The target is a glutaredoxin domain-containing protein.

Target sequence: MKAVVWSKPACPYCDKAKNLLKNKGIEYEEKNIAEGHKIQDLLELVPNARTMPQIWLDGEHLGGYHELEKKLNS

Starting nanobody, numbered sequentially like the target: QVQLQESGGGLVQPGGSLRLSCAASGRTDDTYIEGWFRQAPGKGREFVASIIEIFGIIDYTDSVKGRFTISRDNAKNTMYLQMNNLKPEDTATYYCARGKIGYYRLRLEEADHWGQGTQVTVSS

Computed backbone of the complex, before any changes:
């Protein structure tokens, strides 16, 4: 399994999401918007995104931390 | 098209405070980045602060961190810059600006709409 996590600085739910992925042994790529990743690219993928993080698991967009937690604890 | 109007500039002593307002009118998009730039005489416009309200993203230039606070009142369609502990080097014309959301902070080259500016003078 591989995840993609769009994140921002000073983001507690971003930290929770990354920690959950690490604890489950799931590799992930982080796209931090303070590190040159354009928010516009995120909005082209998820036009209604209004929060960080935004998470994909094996190419499926899950949403934020709570959606990831629900998916991994089902 | 959106029109932007700054207000709240003035003359203040070092250590003083001012609150700038940027009232927006006309047609507005639901998603945008907005911010403040300033221009001292003989210099280019430089970034001060920006906000992407829908993501709760705020950024400041290093020289104003801890002294300036950007905020927004959505009911009034107005952005604010609270400027505390003002220094002589903060003297400039302050401009508000808007652009399409692209990067983490509003970049000068990506600002589409500008106000006419308000003068802030920090001196004796």
């Amino acid at each position: 399994m591989k995840a993609v996590v769009w994140s921002k600085p000073a983001c507690p739910y971003c930290d929770k999401a990354k920690n959950l992925l690490k604890n489950k042994g799931i590799e992930y790529e982080e796209k931090n918007i303070a590190e040159g990743h354009k928010i516009q690219d995120l909005l082209e993928l998820v036009p209604n995104a209004r929060t960080m993080p935004q998470i994909w698991l094996d190419g499926e967009h899950l949403g934020g931390y709570h959606e990831l937690e629900k998916k991994l604890n089902s | 098209q959106v029109q932007l109007q700054e207000s709240g500039g003035g003359l203040v002593q070092p250590g003083g405070s001012l609150r700038l307002s940027c009232a927006a009118s006309g047609r507005t998009d639901d998603t945008y980045i907005e911010g403040w730039f300033r221009q001292a005489p003989g210099k280019g416009r430089e970034f001060v602060a920006s906000i992407i309200e829908i993501f709760g993203i705020i950024d400041y230039t290093d020289s104003v961190k801890g002294r300036f606070t950007i905020s927004r009142d959505n009911a009034k369609n107005t952005m604010y810059l609270q400027m505390n502990n003002l220094k002589p080097e903060d003297t400039a014309t302050y401009y508000c600006a808007r652009g399409k959301i692209g990067y983490y902070r509003l970049r000068l080259e990506e600002a589409d709409h500008w106000g006419q500016g308000t003068q802030v003078t920090v001196s004796s």

Every effect on binding described here was predicted from modeled structures, not measured.

The first candidate changed the nanobody's phenylalanine 55 to tyrosine, and it came out behind in the prediction. Phe55, in the CDR2 loop, had lain against the target's Ile39, Leu43, Ala49, Arg50 and Thr51 and made a backbone hydrogen bond to Lys8. Tyrosine adds a hydroxyl that may have been awkward to bury there, though the model found no reliable placement for this candidate.

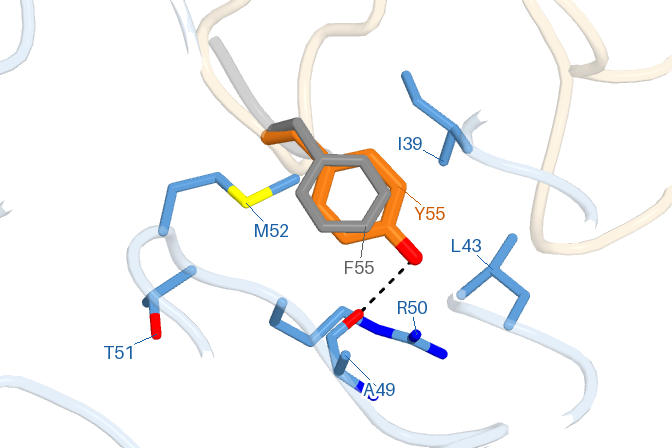
Phenylalanine 55 to tyrosine, with the old side chain in gray, the new one in orange, and target residues including Ile39, Leu43 and Arg50 in blue. Only one of the repeated predictions is pictured each time, with dashes for its possible hydrogen bonds; the description keeps to bonds found in a majority of the models.

Next, in the binder's CDR3, came tyrosine 103 to glutamine. Predicted binding was reduced. The ring had rested on the target's Lys38, and glutamine offers less flat surface for a lysine's hydrocarbon stem. That explanation is tentative, since the new binding mode was uncertain.

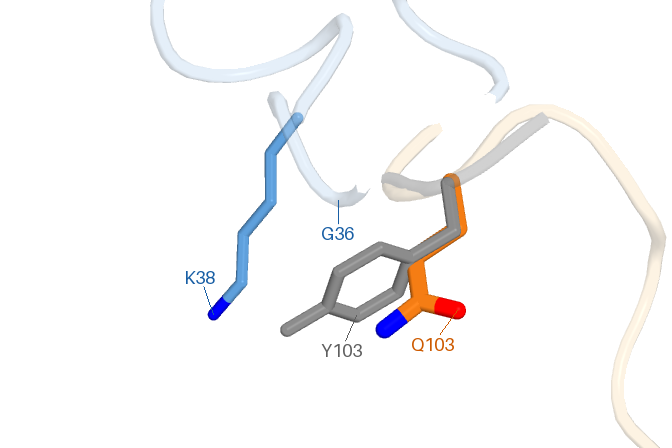
Tyrosine 103 to glutamine, beside target Gly36 and Lys38.

Two CDR3 swaps together, glycine 102 to phenylalanine and tyrosine 104 to aspartate, were computed to be unfavorable. Gly102 had formed backbone hydrogen bonds with the target's Ile39 and Gln40, while Tyr104 covered Pro9, Ile33 and Ala34. Added bulk or a charge on that nonpolar patch could each have hurt, and no dependable complex emerged.

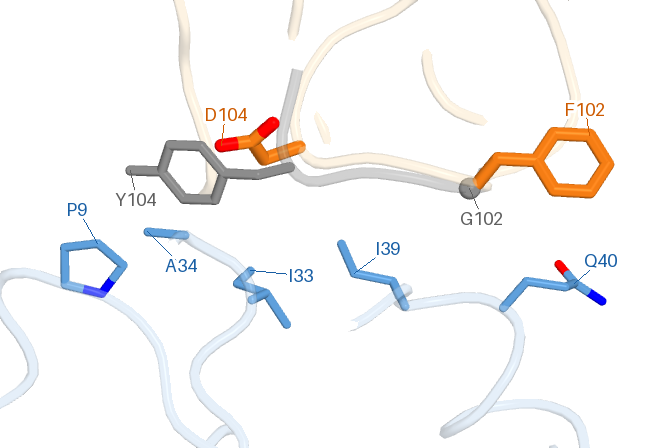
Glycine 102 to phenylalanine and tyrosine 104 to aspartate, with target Pro9, Ile33, Ala34, Ile39 and Gln40.

With phenylalanine 55 to aspartate and tyrosine 103 to tryptophan, computed binding went down. This put a charge where a ring had met the target's Ile39 and Leu43, and enlarged the ring next to Lys38. Burying a carboxylate is usually costly, but the placement was unreliable and the two effects could not be separated.

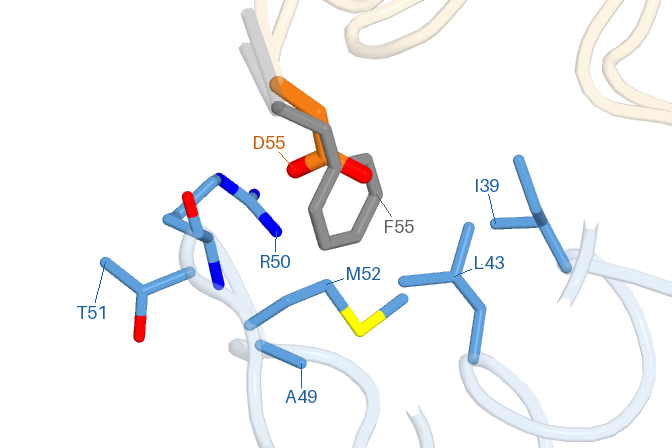
Phenylalanine 55 to aspartate, laid onto the earlier pose, near target Ile39, Leu43 and Arg50.

The following candidate combined isoleucine 54 to arginine with glycine 102 to isoleucine, and it came out far ahead in the prediction. Ile54, in CDR2, had simply leaned on the target's Arg50. Arg54 kept that contact and added hydrogen bonds to the backbone of Pro47 and Ala49, despite bringing two positive charges close together. Ile102 preserved the backbone bonds to the target's Ile39 and Gln40 and added side-chain packing on Lys38 and Gln40. Either swap may have contributed, and both entered the baseline.

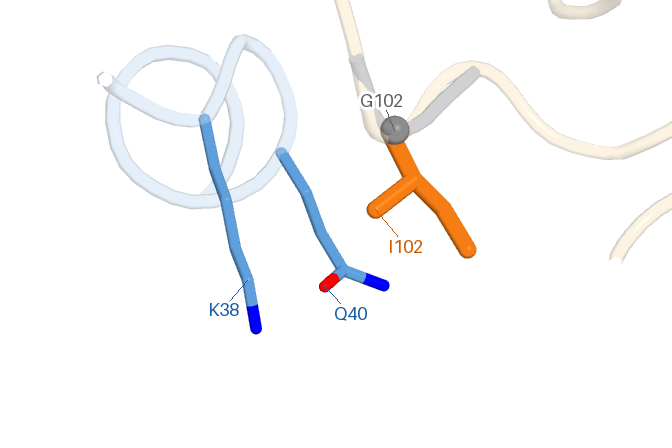
Glycine 102 to isoleucine, with target Lys38 and Gln40.

On this baseline, changing isoleucine 57 to phenylalanine sent computed binding sharply down. The CDR2 isoleucine had fitted against the target's Lys8 and Ile33. Perhaps the larger ring lacked room among the neighboring side chains of this design, but the model could not settle on an arrangement.

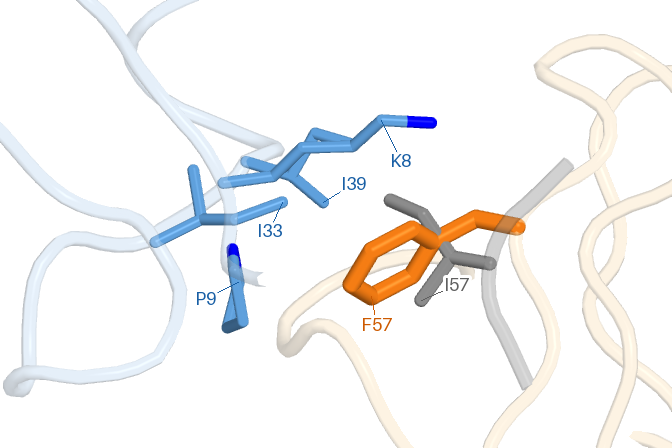
Isoleucine 57 to phenylalanine, near target Lys8, Pro9 and Ile33.

Arginine 54 to tryptophan, paired with isoleucine 102 to leucine, was computed to be strongly unfavorable. Tryptophan cannot reproduce arginine's several hydrogen-bond donors, which had reached the target's Pro47 and Ala49. Leucine branches farther from the backbone than isoleucine and might sit differently on Lys38 and Gln40. With the docking uncertain, both remained only possibilities.

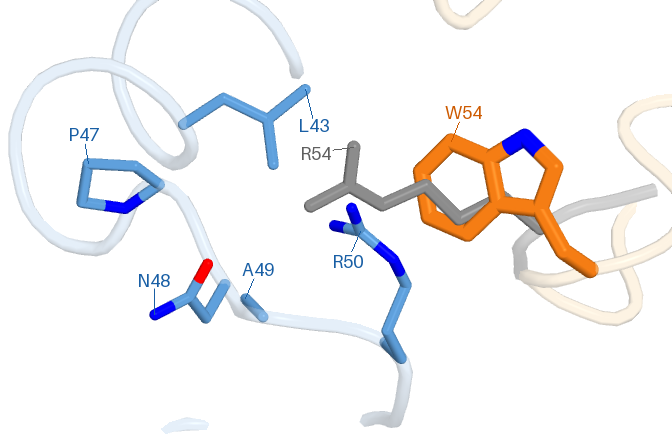
Arginine 54 to tryptophan, near target Pro47, Ala49 and Arg50.

Phenylalanine 55 to tyrosine then returned on the updated baseline, where predicted binding was greatly reduced. Phe55 now touched the target's Met52 as well as its earlier partners. Again no trustworthy complex appeared, suggesting that these surroundings did not readily accommodate the hydroxyl.

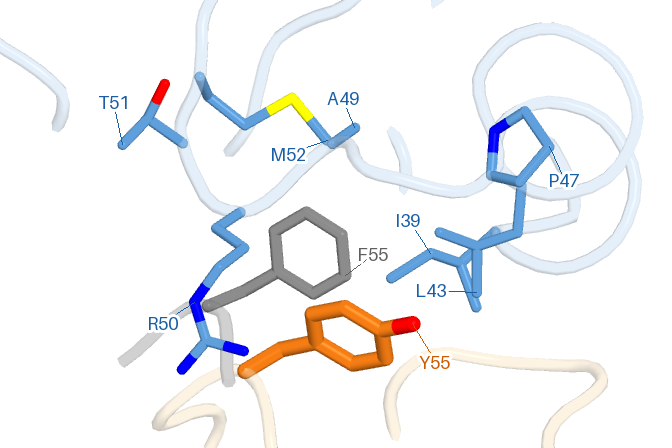
Phenylalanine 55 to tyrosine, among target Ile39, Leu43, Ala49, Arg50 and Met52.

A candidate carrying arginine 54 to isoleucine and phenylalanine 55 to lysine fell far behind in the prediction. It gave up the side chain that bonded to the target's Pro47 and Ala49, and put a positive charge in place of the ring between Leu43, Met52 and the positive Arg50. Either could explain the drop, although the resulting pose was unreliable.

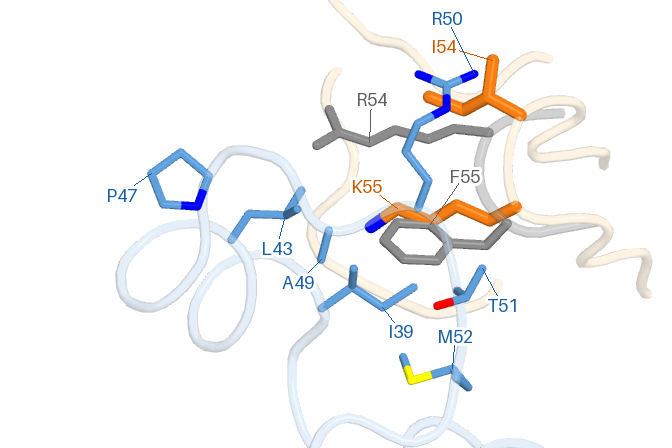
Arginine 54 to isoleucine and phenylalanine 55 to lysine, laid onto the earlier pose, with target Leu43, Pro47, Ala49 and Arg50.

The next swap, isoleucine 52 to leucine in CDR2, improved predicted binding. Both side chains only grazed the target's Ile39, so direct contact did not explain the gain. Elsewhere, the binder's Arg54 picked up packing on the target's Leu43, while its Ile57 lost touch with Ile33, hinting at a small resettling of the loop. Leu52 joined the baseline.

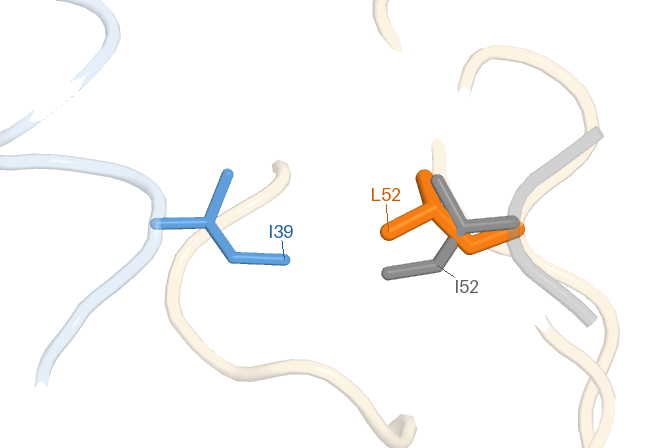
Isoleucine 52 to leucine, beside target Ile39.

Computed binding dropped steeply with leucine 52 to valine plus isoleucine 102 to phenylalanine. The first swap shortened a residue at the fringe of the target's Ile39, and the second put a broad ring where isoleucine had met Lys38 and Gln40. No convincing placement was found, leaving the cause open.

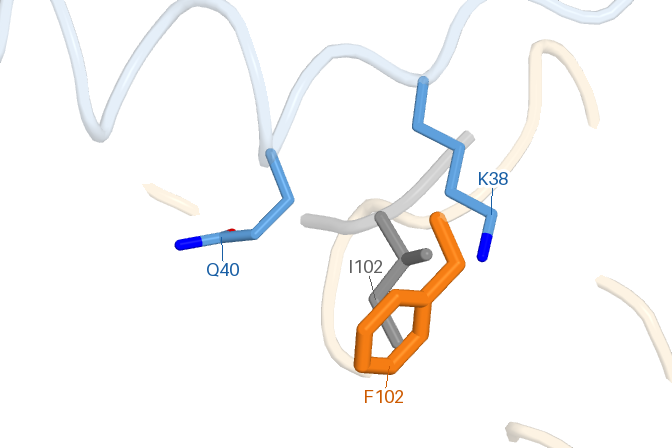
Isoleucine 102 to phenylalanine, near target Lys38 and Gln40.

Phenylalanine 55 to tyrosine appeared again, now alongside tyrosine 104 to serine, and predicted binding was essentially unchanged. Tyr55 lost the contacts with the target's Lys8, Ile39, Leu43 and Thr51, but reached Ile33 and hydrogen-bonded to the backbone of Ala49. Ser104 traded ring packing on Ile33 and Ala34 for a hydrogen bond to Ile33's backbone, and the binder's Tyr103 spread onto the target's Gly36 and His37. Gains and losses seemingly balanced, so tyrosine at 55 was tolerable in this setting. Neither swap was kept.

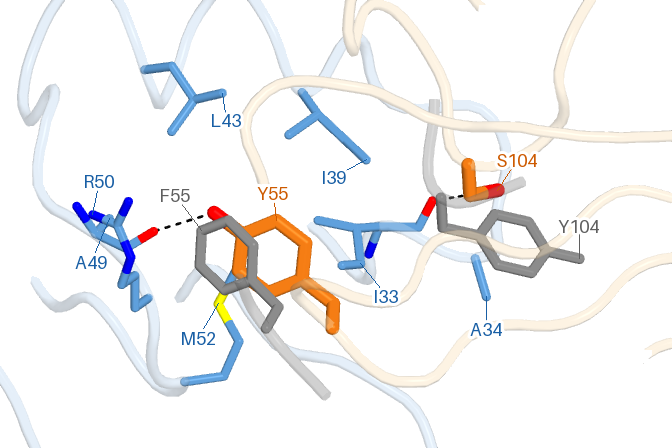
Phenylalanine 55 to tyrosine and tyrosine 104 to serine, with target Ile33, Ala34, Ala49, Arg50 and Met52.

Tyrosine 103 to aspartate with tyrosine 104 to leucine came out far behind in the prediction. Both rings were gone, one from the target's Lys38 and the other from Ile33 and Ala34. Aspartate might have paired with the lysine, and leucine suits nonpolar surfaces, yet the model produced no credible complex to support either idea.

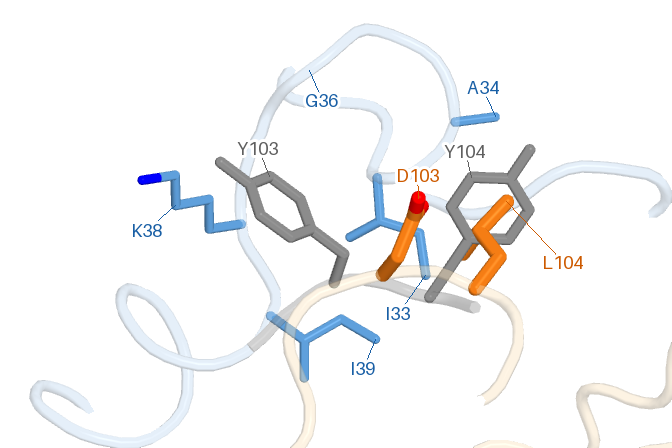
Tyrosine 103 to aspartate and tyrosine 104 to leucine, near target Ile33, Ala34 and Lys38.

For isoleucine 57 to threonine together with isoleucine 102 to glycine, predicted binding was much reduced. Threonine offered less hydrocarbon to the target's Lys8, and glycine removed the side chain lying on Lys38 and Gln40. Lost packing was a plausible cause, though the binder's position was uncertain.

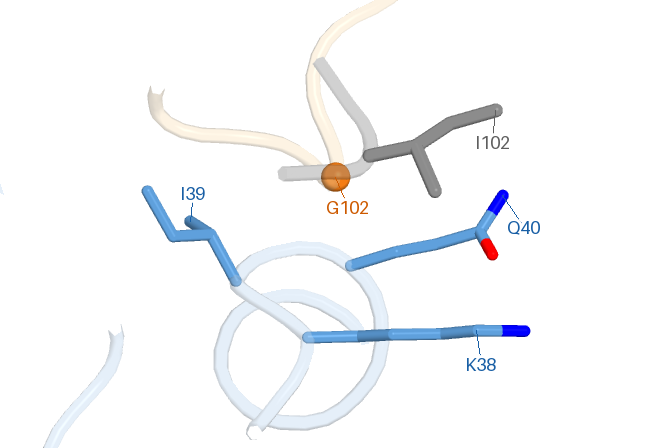
Isoleucine 102 to glycine, laid onto the earlier pose, with target Lys38, Ile39 and Gln40.

Another candidate restored two starting residues, through arginine 54 to isoleucine and isoleucine 102 to glycine. This was computed to be highly unfavorable. Ile54 still touched the target's Arg50 but lost Leu43 and the hydrogen bonds to Pro47 and Ala49. Gly102 retained only the backbone bond to Ile39. A salt bridge from the binder's Asp30, in CDR1, to the target's Arg50 also vanished. The result supported the value of Arg54 and Ile102 as a pair, without dividing the credit.

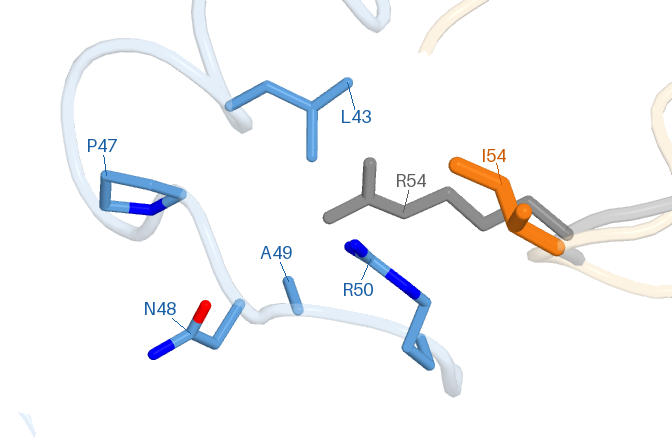
Arginine 54 to isoleucine, with target Leu43, Pro47, Ala49 and Arg50.

Isoleucine 102 to phenylalanine, made alone, took computed binding a long way down. The backbone bonds to the target's Ile39 and Gln40 survived, as did packing on Gln40, but the Lys38 contact and the binder's Asp30 salt bridge were lost. Shape apparently mattered here, with the compact, branched isoleucine fitting better than a ring.

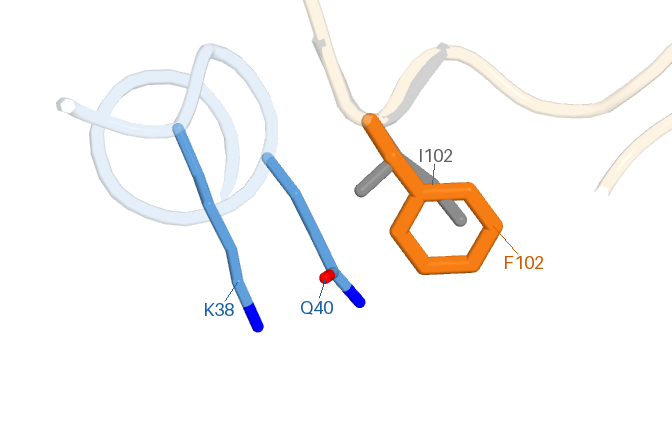
Isoleucine 102 to phenylalanine, beside target Lys38 and Gln40.

With isoleucine 57 to phenylalanine and tyrosine 104 to serine, the candidate came out ahead in the prediction. Position 57 left the target's Lys8 and covered Pro9, Ile33 and Ala34, the patch that Tyr104 had occupied in the starting design. Ser104 touched Ile33 and hydrogen-bonded to its backbone. The binder's Tyr103 gained the target's Gly36 and His37, while its Phe55 lost Ile39. Shrinking residue 104 probably made room for Phe57, which had fared badly alone, although that earlier candidate also lacked Leu52. Both swaps were kept.

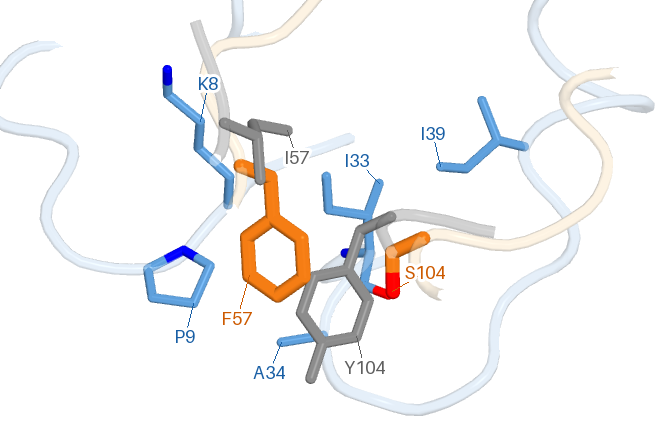
Isoleucine 57 to phenylalanine and tyrosine 104 to serine, with target Lys8, Pro9, Ile33 and Ala34.

That candidate was the best overall, carrying Leu52, Arg54, Phe57, Ile102 and Ser104. Its interface was modeled with confidence, and its predicted binding was far better than at the start.

Final sequence: QVQLQESGGGLVQPGGSLRLSCAASGRTDDTYIEGWFRQAPGKGREFVASILERFGFIDYTDSVKGRFTISRDNAKNTMYLQMNNLKPEDTATYYCARGKIIYSRLRLEEADHWGQGTQVTVSS

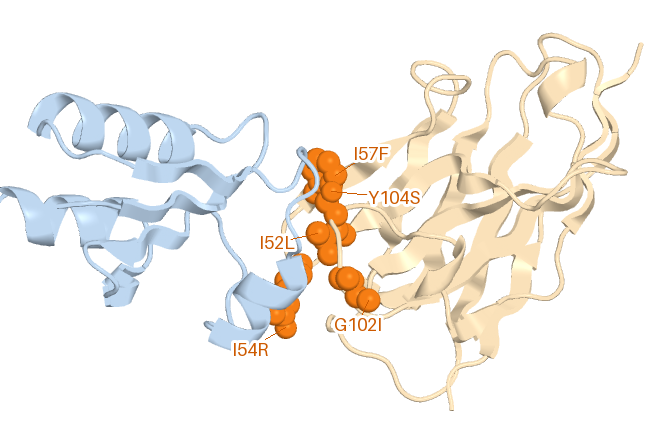
The final complex, with the target in pale blue, the binder in pale orange, and side chains that differ from the start as orange spheres.

For this target, the predictions favored a binder with phenylalanine at 55, against the target's Leu43 and the stretch from Ala49 to Met52, and arginine at 54, donating hydrogen bonds to the backbone of Pro47 and Ala49. Leucine was preferred at neighboring position 52, and the binder's Asp30 paired with the target's Arg50. In CDR3, Ile101, never varied, covered the target's Ile39 and Leu43. Position 102 did best with isoleucine, combining packing with backbone bonds to Ile39 and Gln40, and 103 with tyrosine lying along the target's Gly36 to Lys38. The target's Pro9, Ile33 and Ala34 patch seemed to suit a single ring, best supplied by Phe57 with a small serine at 104.

The predictions argued against phenylalanine at 102, glutamine at 103, and rings at both 57 and 104. Tyrosine at 55 was at best neutral. Charged residues at 55, 103 or 104 and the removal of Arg54 also appeared only in candidates with reduced predicted binding, though always alongside another swap.